Engineer: The target is an excisionase family DNA binding protein from Pseudonocardiaceae, possibly just one domain of it: MSLEVLNNSIRDDRVEPEDEPCRTDLPRPIVLTVKEACQVLRISRWTLYDLIRARAIETITIGRSRRIPVSSVSKYIERRLAEDLQ

The starting binder is a nanobody: QVQLVESGGGLVQAEGSLRLSCLVSGDTPNVLGLGWYRQAPGKQREFVARIVLGITISYADSVRGRFTISKDNSKKTLYLQMGSLQPEDTAVYYCRLYDGGSYWGQGTQVTVSS

Structure prediction before any mutation:
């Protein structure tokens, strides 16, 4: 028993071989976990939930899990950018 | 502390092109947005283009299709490639960094002659 010749080095093919350095096609909006949204915005969970309660950031629920669409975070940032102009 | 320095402005003929640069210096661990704004004489400062969360790009309707925002993280530089320039694009162009508060550059003048 020597080398298993995986003529299907296809295991490596199952790893997304499209790890290309420049991908310009954007998939559908990405959702974030609560932890990820806090990390992106660099805020506490307490602050994030305050924003959610104020309807400043919209979320969805999948099963028992809250998810924050990246589009919701982007819209929040854009509103803050517009407010700072005044 | 963060500092933004715009460059690349100047006088250009209508239909011409310019590339603006904004060098970001200082410690910027939490950049949420980078963008370009402009202010023409007698008008309020207006949005031109922005990158949010490093991936979401937006343009004002008046520049869509003519201007392209980009950045080079290794050079800490934000760019605005402006093409098909018209006299109405004449303004002082400002770079903005948003990290929960805003930092603004001093601006660079762009003048488009007919």
């Amino acid at each position: 028993m020597s080398l298993e010749v995986l003529n299907n080095s296809i295991r490596d093919d199952r790893v997304e071989p499209e790890d290309e350095p420049c991908r310009t096609d954007l998939p559908r909006p990405i959702v974030l976990t609560v932890k990820e949204a806090c990390q992106v915005l660099r805020i506490s969970r307490w602050t994030l939930y305050d924003l959610i309660r104020a309807r400043a950031i919209e979320t969805i629920t999948i099963g028992r899990s809250r998810r924050i669409p990246v589009s919701s975070v982007s819209k929040y940032i854009e509103r803050r950018l517009a407010e700072d102009l005044q | 502390q963060v500092q933004l320095v715009e460059s690349g402005g100047g006088l250009v003929q209508a239909e011409g092109s310019l590339r603006l640069s904004c060098l970001v210096s200082g410690d910027t661990p939490n950049v949420l947005g980078l963008g370009w704004y402009r202010q023409a004489p007698g008008k309020q400062r207006e949005f031109v283009a922005r990158i949010v969360l490093g991936i979401t790009i937006s343009y004002a309707d008046s520049v869509r299709g003519r201007f392209t925002i980009s950045k080079d993280n290794s050079k800490k530089t934000l760019y605005l490639q402006m093409g098909s320039l018209q006299p109405e694009d004449t303004a002082v162009y400002y770079c903005r960094l948003y990290d929960g508060g805003s930092y603004w550059g001093q601006g660079t003048q762009v003048t488009v002659s007919s």

Which site are we looking at?

Analyst: A mostly helical surface, covering target residues 39 to 41 and one side of the stretch from Val70 to Leu85, with Arg28 and Arg42 in loops. Numbering runs sequentially along each chain, with no antibody scheme. Every structure and outcome here is a computer prediction, not a measurement.

Engineer: With the starting nanobody as the baseline, what does Ser58→Thr + Tyr98→Arg do, in CDR2 and CDR3?

Analyst: The baseline has no reliable placement on the target, so neither old residue has known contacts. The mutant comes out behind in the prediction. Its position is uncertain too, leaving no structural explanation.

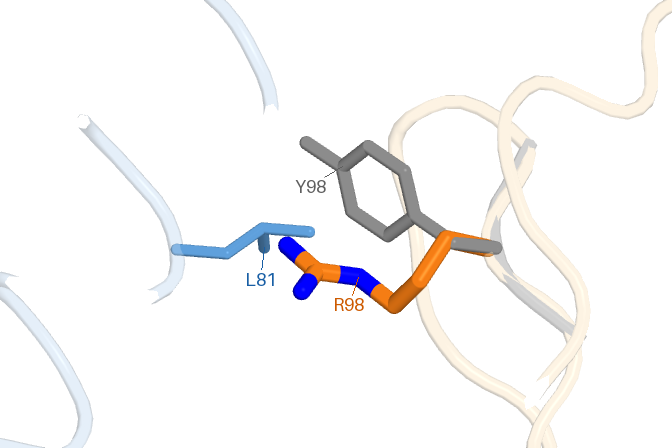
Tyr98→Arg near target Leu81, with the old binder laid onto the new pose; in close-ups, old side chains are gray, new ones orange and target residues blue. In every panel, a dashed line is a polar contact in that particular model; the text follows the consensus of the predictions, so the two can differ.

Engineer: And Asn30→Gly + Leu53→Glu, in CDR1 and CDR2?

Analyst: Their original partners are likewise unknown. This pair falls behind in the prediction, again without a dependable pose to interpret.

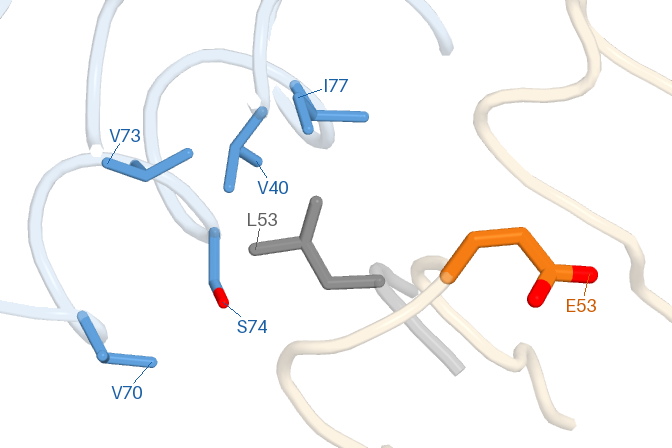
Leu53→Glu with target Val40, Val70, Val73, Ser74 and Ile77.

Engineer: What about Ser58→Pro + Ser102→His, the latter in CDR3?

Analyst: Neither serine has an assignable contact. The prediction puts the mutant behind. Proline restricts the backbone, but with the binding position unresolved, neither replacement can be blamed.

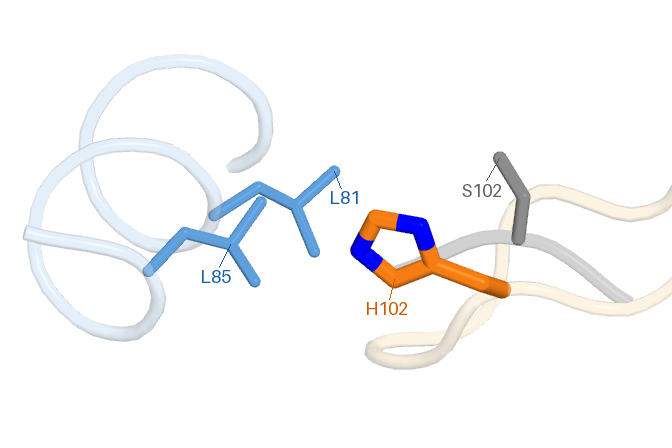
Ser102→His near target Leu81 and Leu85, with the old binder laid onto the new pose.

Engineer: How does Ser58→Asn + Tyr98→Leu fare?

Analyst: From the same unplaced serine and tyrosine, it comes out behind. The model still cannot settle on a complex, so the cause is unclear.

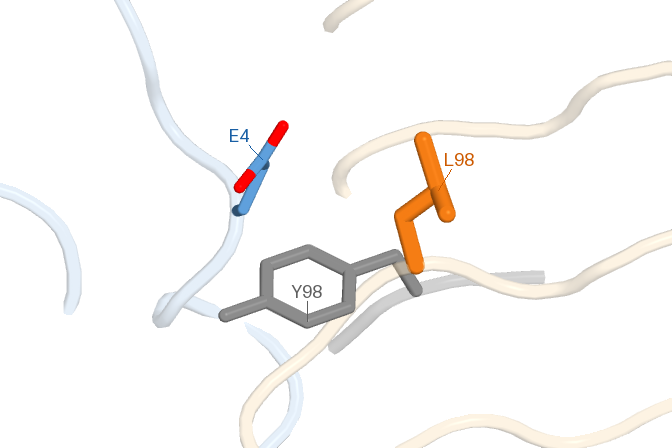
Tyr98→Leu near target Glu4, with the old binder laid onto the new pose.

Engineer: What happens with Ile55→Asp alone, in CDR2?

Analyst: Ile55 has no established partner. The mutant comes out ahead in the prediction and becomes the baseline. There is now a credible pose, with Asp55 resting against target Arg28 and forming a salt bridge. That pairing of opposite charges, which isoleucine cannot offer, probably anchors the loop.

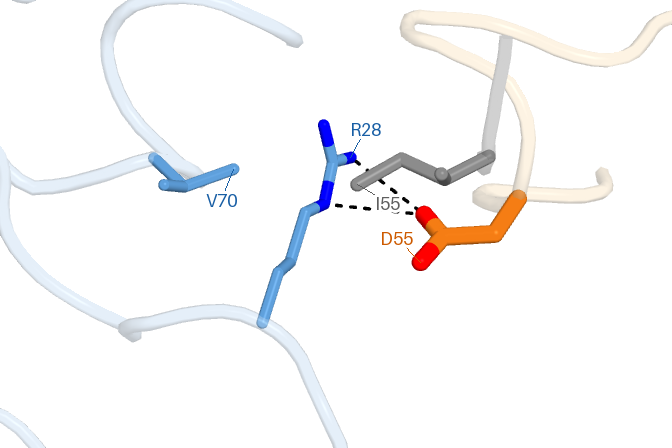
Ile55→Asp with target Arg28 and Val70.

Engineer: On that baseline, what about Asn30→Gln + Tyr98→Leu?

Analyst: Asn30 lies against target Arg42, and Tyr98 against target Ile77 and Leu81. The mutant lands far behind, and the pose becomes unreliable. Leucine may be a poor substitute for a broad ring, though the longer amide at 30 could also contribute.

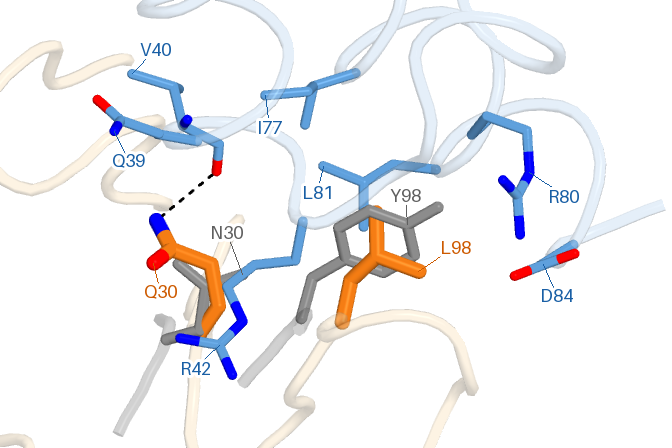
Asn30→Gln + Tyr98→Leu with target residues including Arg42, Ile77 and Leu81.

Engineer: And Ser102→Tyr?

Analyst: Ser102 only grazes target Asp84. In the prediction, tyrosine comes out behind, with no trustworthy placement. The interface edge may lack room for a ring, but such a faint original contact explains little.

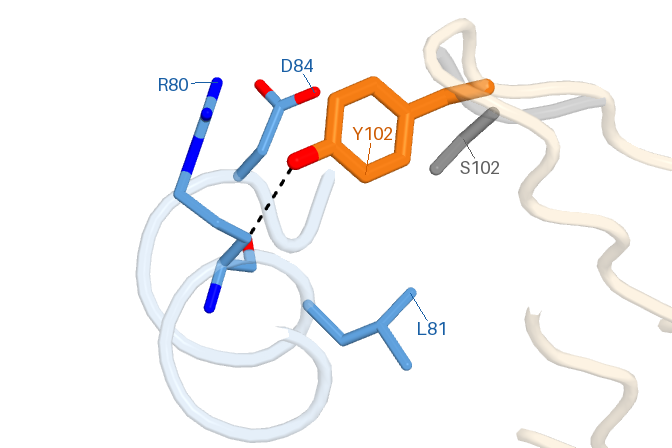
Ser102→Tyr with target Arg80, Leu81 and Asp84.

Engineer: What does Leu32→Gly + Tyr98→Asp do?

Analyst: Leu32, in CDR1, meets target Val40 and Ile77, while Tyr98 covers Ile77 and Leu81. This mutant trails far behind and has no settled pose. Both replacements remove nonpolar surface, and aspartate brings a charge toward a hydrophobic patch, so either could be responsible.

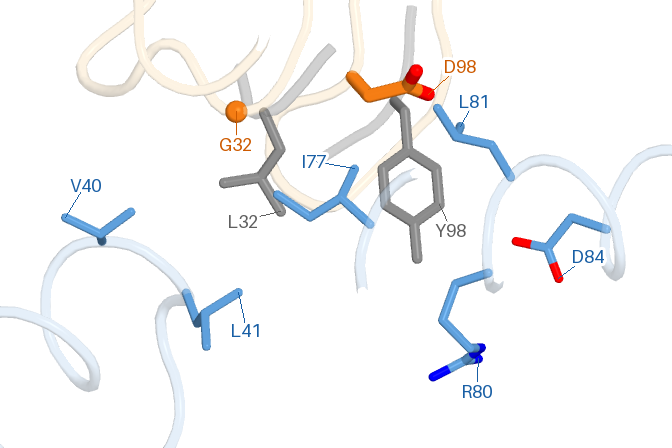
Leu32→Gly + Tyr98→Asp with target residues including Val40, Ile77 and Leu81.

Engineer: How about Asn30→His + Thr56→Ile?

Analyst: Asn30 leans on target Arg42, and Thr56, in CDR2, brushes target Ser74. The pair comes out ahead and is carried forward. His30 keeps the Arg42 contact and adds a hydrogen bond to it, while Ile56 lightly touches target Arg28, Val70 and Ser74. The binder also shifts, bringing its Leu53 against Ser74. The hydrogen bond plausibly helps, but the two replacements and the shift cannot be separated.

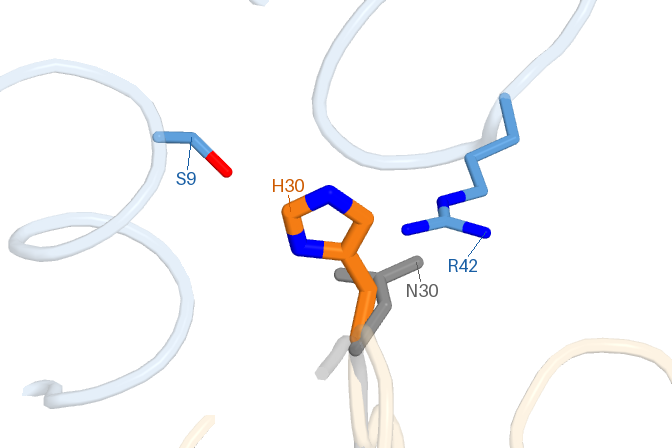
Asn30→His with target Ser9 and Arg42, with the old binder laid onto the new pose.

Engineer: What about Tyr98→Asn by itself?

Analyst: Tyr98 now spans target Ile77, Arg80 and Leu81. The prediction puts asparagine far behind, and the complex is no longer well defined. With only one replacement, the loss belongs to position 98. A small polar amide probably cannot cover the helix surface as the ring does.

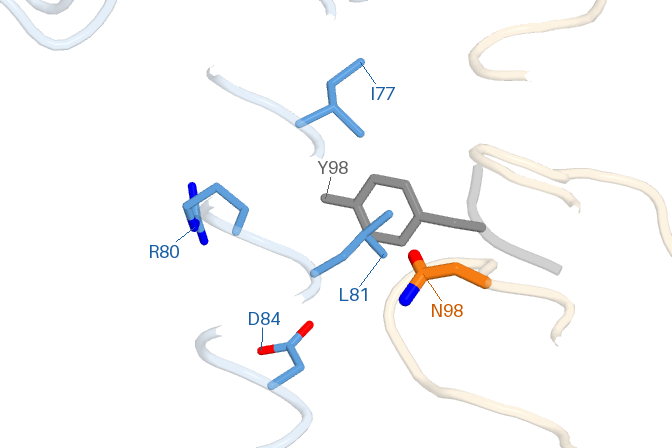
Tyr98→Asn with target Ile77, Arg80, Leu81 and Asp84.

Engineer: And Gly33→Ala + Ser58→Gly?

Analyst: Gly33, in CDR1, has no consistent contact, while Ser58 hydrogen-bonds to target Glu78. The mutant moves ahead in the prediction and becomes the baseline. Ala33 now sits against target Leu81, which the binder's Arg50 stops contacting, and Gly58 gives up the hydrogen bond. The added methyl may fill a small gap beside Leu81, although neither replacement is tested alone.

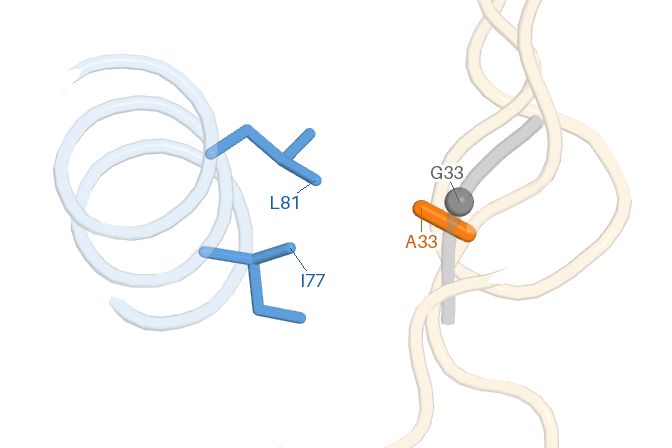
Gly33→Ala with target Ile77 and Leu81.

Engineer: What comes of Val52→Ile + Gly101→Arg?

Analyst: Val52, in CDR2, rests on target Ser74 and Ile77; Gly101, in CDR3, has no lasting partner. The mutant comes out about level, so the baseline stays. Ile52 additionally reaches target Glu78 and Leu81, Arg101 skims target Asp84, and the backbone of binder Leu53 gains a hydrogen bond to target Arg28. The contacts don't explain why these additions bring no net gain.

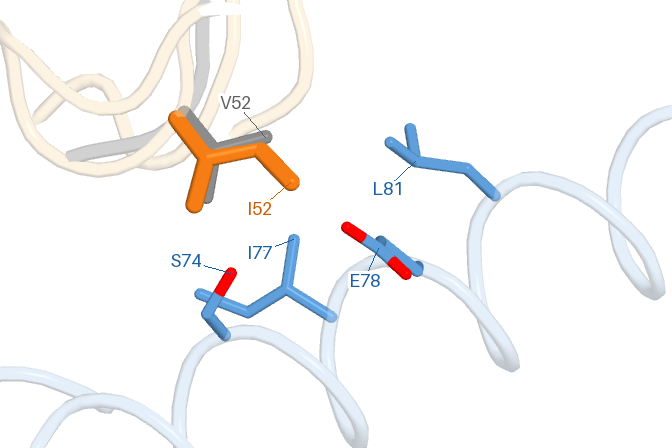
Val52→Ile with target Ser74, Ile77, Glu78 and Leu81.

Engineer: What about Gly26→Leu + Arg96→Met?

Analyst: Gly26, in CDR1, makes no regular contact. Arg96, in CDR3, lies along target Leu81 and hydrogen-bonds to its backbone. The mutant drops far behind in the prediction. Met96 still touches Leu81 but loses the hydrogen bond, and binder Ala33 loses its Leu81 contact. Leu26 finds no partner. That points toward the missing arginine, though leucine could also disturb CDR1.

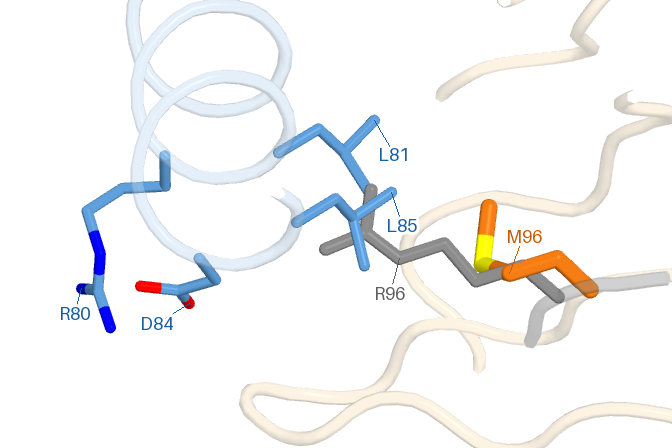
Arg96→Met with target Arg80, Leu81, Asp84 and Leu85.

Engineer: And Pro29→Ser + Gly101→Arg?

Analyst: Pro29, in CDR1, just brushes target Arg42, and Gly101 has no stable contact. The prediction is essentially unchanged, and the baseline remains. The pose shifts, but neither new residue holds on to the target, suggesting that both positions are peripheral.

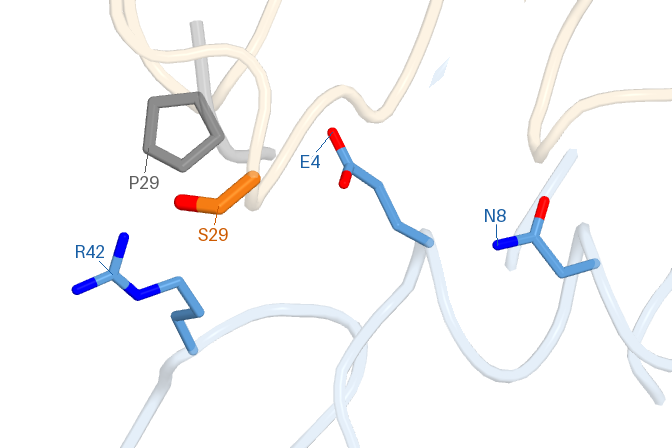
Pro29→Ser with target Glu4, Asn8 and Arg42.

Engineer: How does Val52→Ile + Tyr98→Trp compare?

Analyst: Val52 meets target Ser74 and Ile77, and Tyr98 meets target Ile77, Arg80 and Leu81. This mutant comes out ahead and takes over as the baseline. Trp98 keeps those three contacts and hydrogen-bonds to target Asp84, while Ile52 again extends to Glu78 and Leu81. Binder Leu32 picks up target Leu41, and the backbone of binder Gly100 bonds to Arg80. Tryptophan offers both a broad ring and a hydrogen bond donor. Since Ile52 gave no net gain alongside Arg101, Trp98 is the likelier contributor, but it is never isolated.

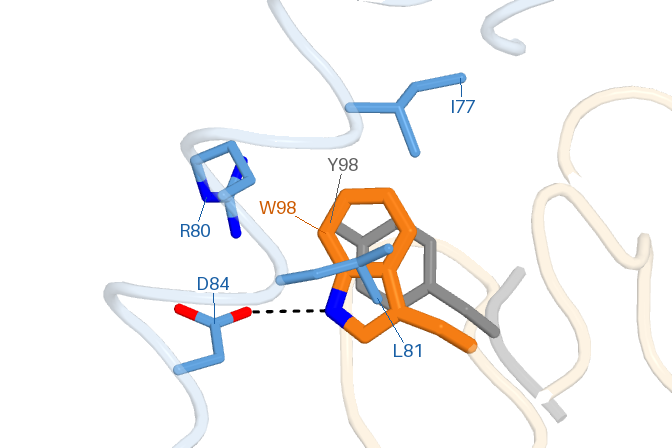
Tyr98→Trp with target Ile77, Arg80, Leu81 and Asp84.

Engineer: What does Trp98→Glu do?

Analyst: Trp98 holds target Ile77, Arg80, Leu81 and Asp84. Glutamate comes out far behind in the prediction. It retains only the Leu81 packing and puts a negative charge near Asp84. Binder Leu32, Ile52 and Leu53 also lose target Leu41, Leu81 and Val73, respectively. Lost ring coverage and charge repulsion probably loosen the wider interface.

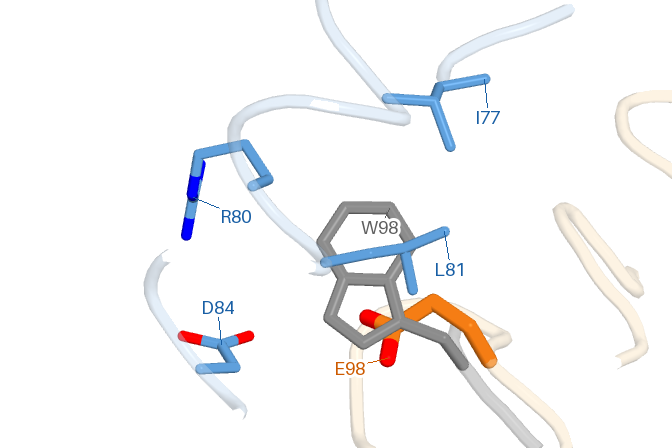
Trp98→Glu with target Ile77, Arg80, Leu81 and Asp84.

Engineer: And Leu53→Phe?

Analyst: Leu53 nestles among target Val40, Val73 and Ile77, with its backbone hydrogen-bonded to target Arg28. The prediction places the mutant behind. Phe53 keeps the three hydrophobic partners and adds target Leu6 and Val70, but the hydrogen bond goes. Binder Leu32 also loses Leu41, and Ile52 loses Leu81. The ring may fit less well than leucine, displacing its neighbors.

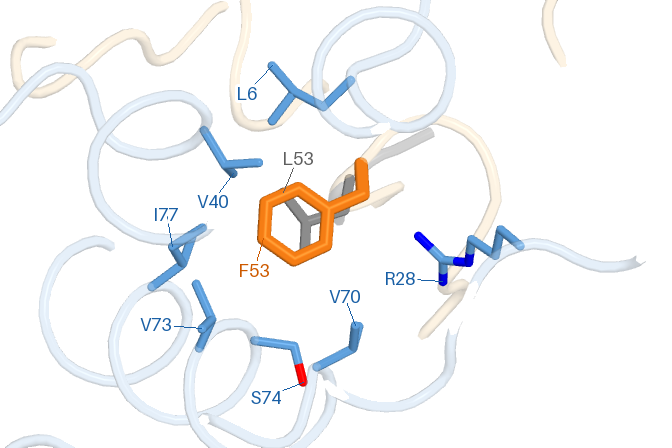
Leu53→Phe with target residues including Leu6, Arg28, Val40, Val73 and Ile77.

Engineer: What about Thr28→Ser + Leu53→Glu?

Analyst: Binder Thr28, in CDR1, has no persistent contact, while Leu53 has its three hydrophobic partners and the bond to target Arg28. The mutant comes out far behind. The pose shifts, Ser28 makes no steady contact either, and Glu53 touches only target Leu3 and Val40. A charge in that nonpolar patch is the likely cause, though the pairing leaves it unproven.

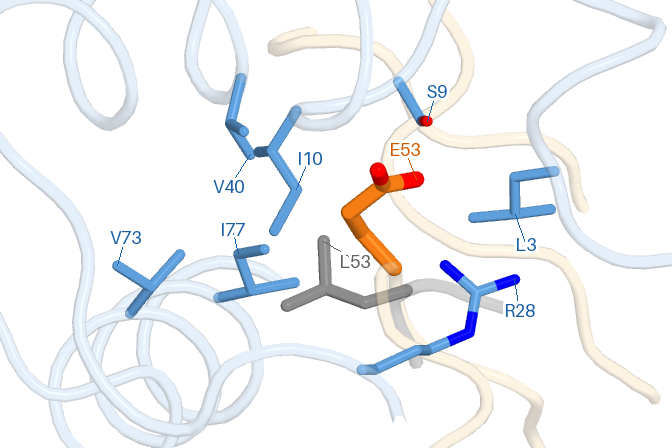
Leu53→Glu with target residues including Leu3, Arg28, Val40, Val73 and Ile77.

Engineer: Which design is best overall?

Analyst: The one carrying Asn30→His + Gly33→Ala + Val52→Ile + Ile55→Asp + Thr56→Ile + Ser58→Gly + Tyr98→Trp. It comes out far ahead of the start in the prediction, with a confidently modelled interface.

Its sequence is: QVQLVESGGGLVQAEGSLRLSCLVSGDTPHVLALGWYRQAPGKQREFVARIILGDIIGYADSVRGRFTISKDNSKKTLYLQMGSLQPEDTAVYYCRLWDGGSYWGQGTQVTVSS

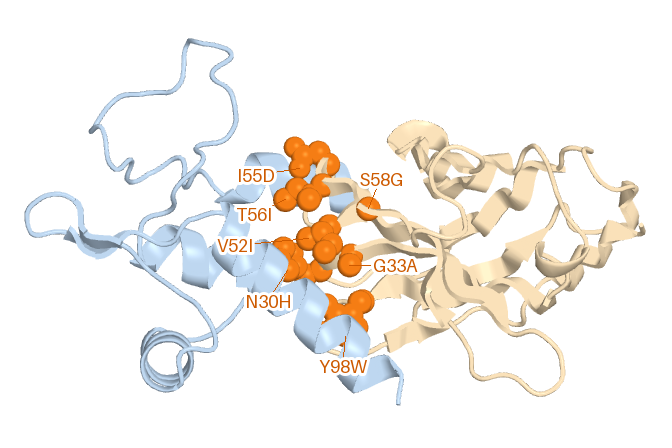
The final complex, with the target pale blue, the binder pale orange and side chains that differ from the start as orange spheres.

Engineer: What does this target want from a binder?

Analyst: The predictions favor close-fitting nonpolar side chains surrounded by matched polar contacts. Binder position 98 suits a large aromatic over target Ile77, Arg80 and Leu81, with tryptophan also bonding to Asp84. Position 53 suits leucine against target Val40, Val73 and Ile77. Binder Leu32, Ala33 and Ile52 extend the packing, and framework Tyr37, Arg45 and Trp104 gather around target Leu85.

Around that core, the predictions favor an acid at binder position 55 facing target Arg28. The best design also pairs His30 with target Arg42 and the Val40 backbone, Arg50 with target Glu78, and Arg96 with the target's Leu81 backbone.

They argue against small polar or acidic residues at 98, phenylalanine at 53 and tyrosine at 102. Less certainly, since these come in pairs, avoid a charge at 53 and the removal of Leu32 or Arg96. Extra contacts alone do not guarantee better predicted binding, especially when they cost existing ones.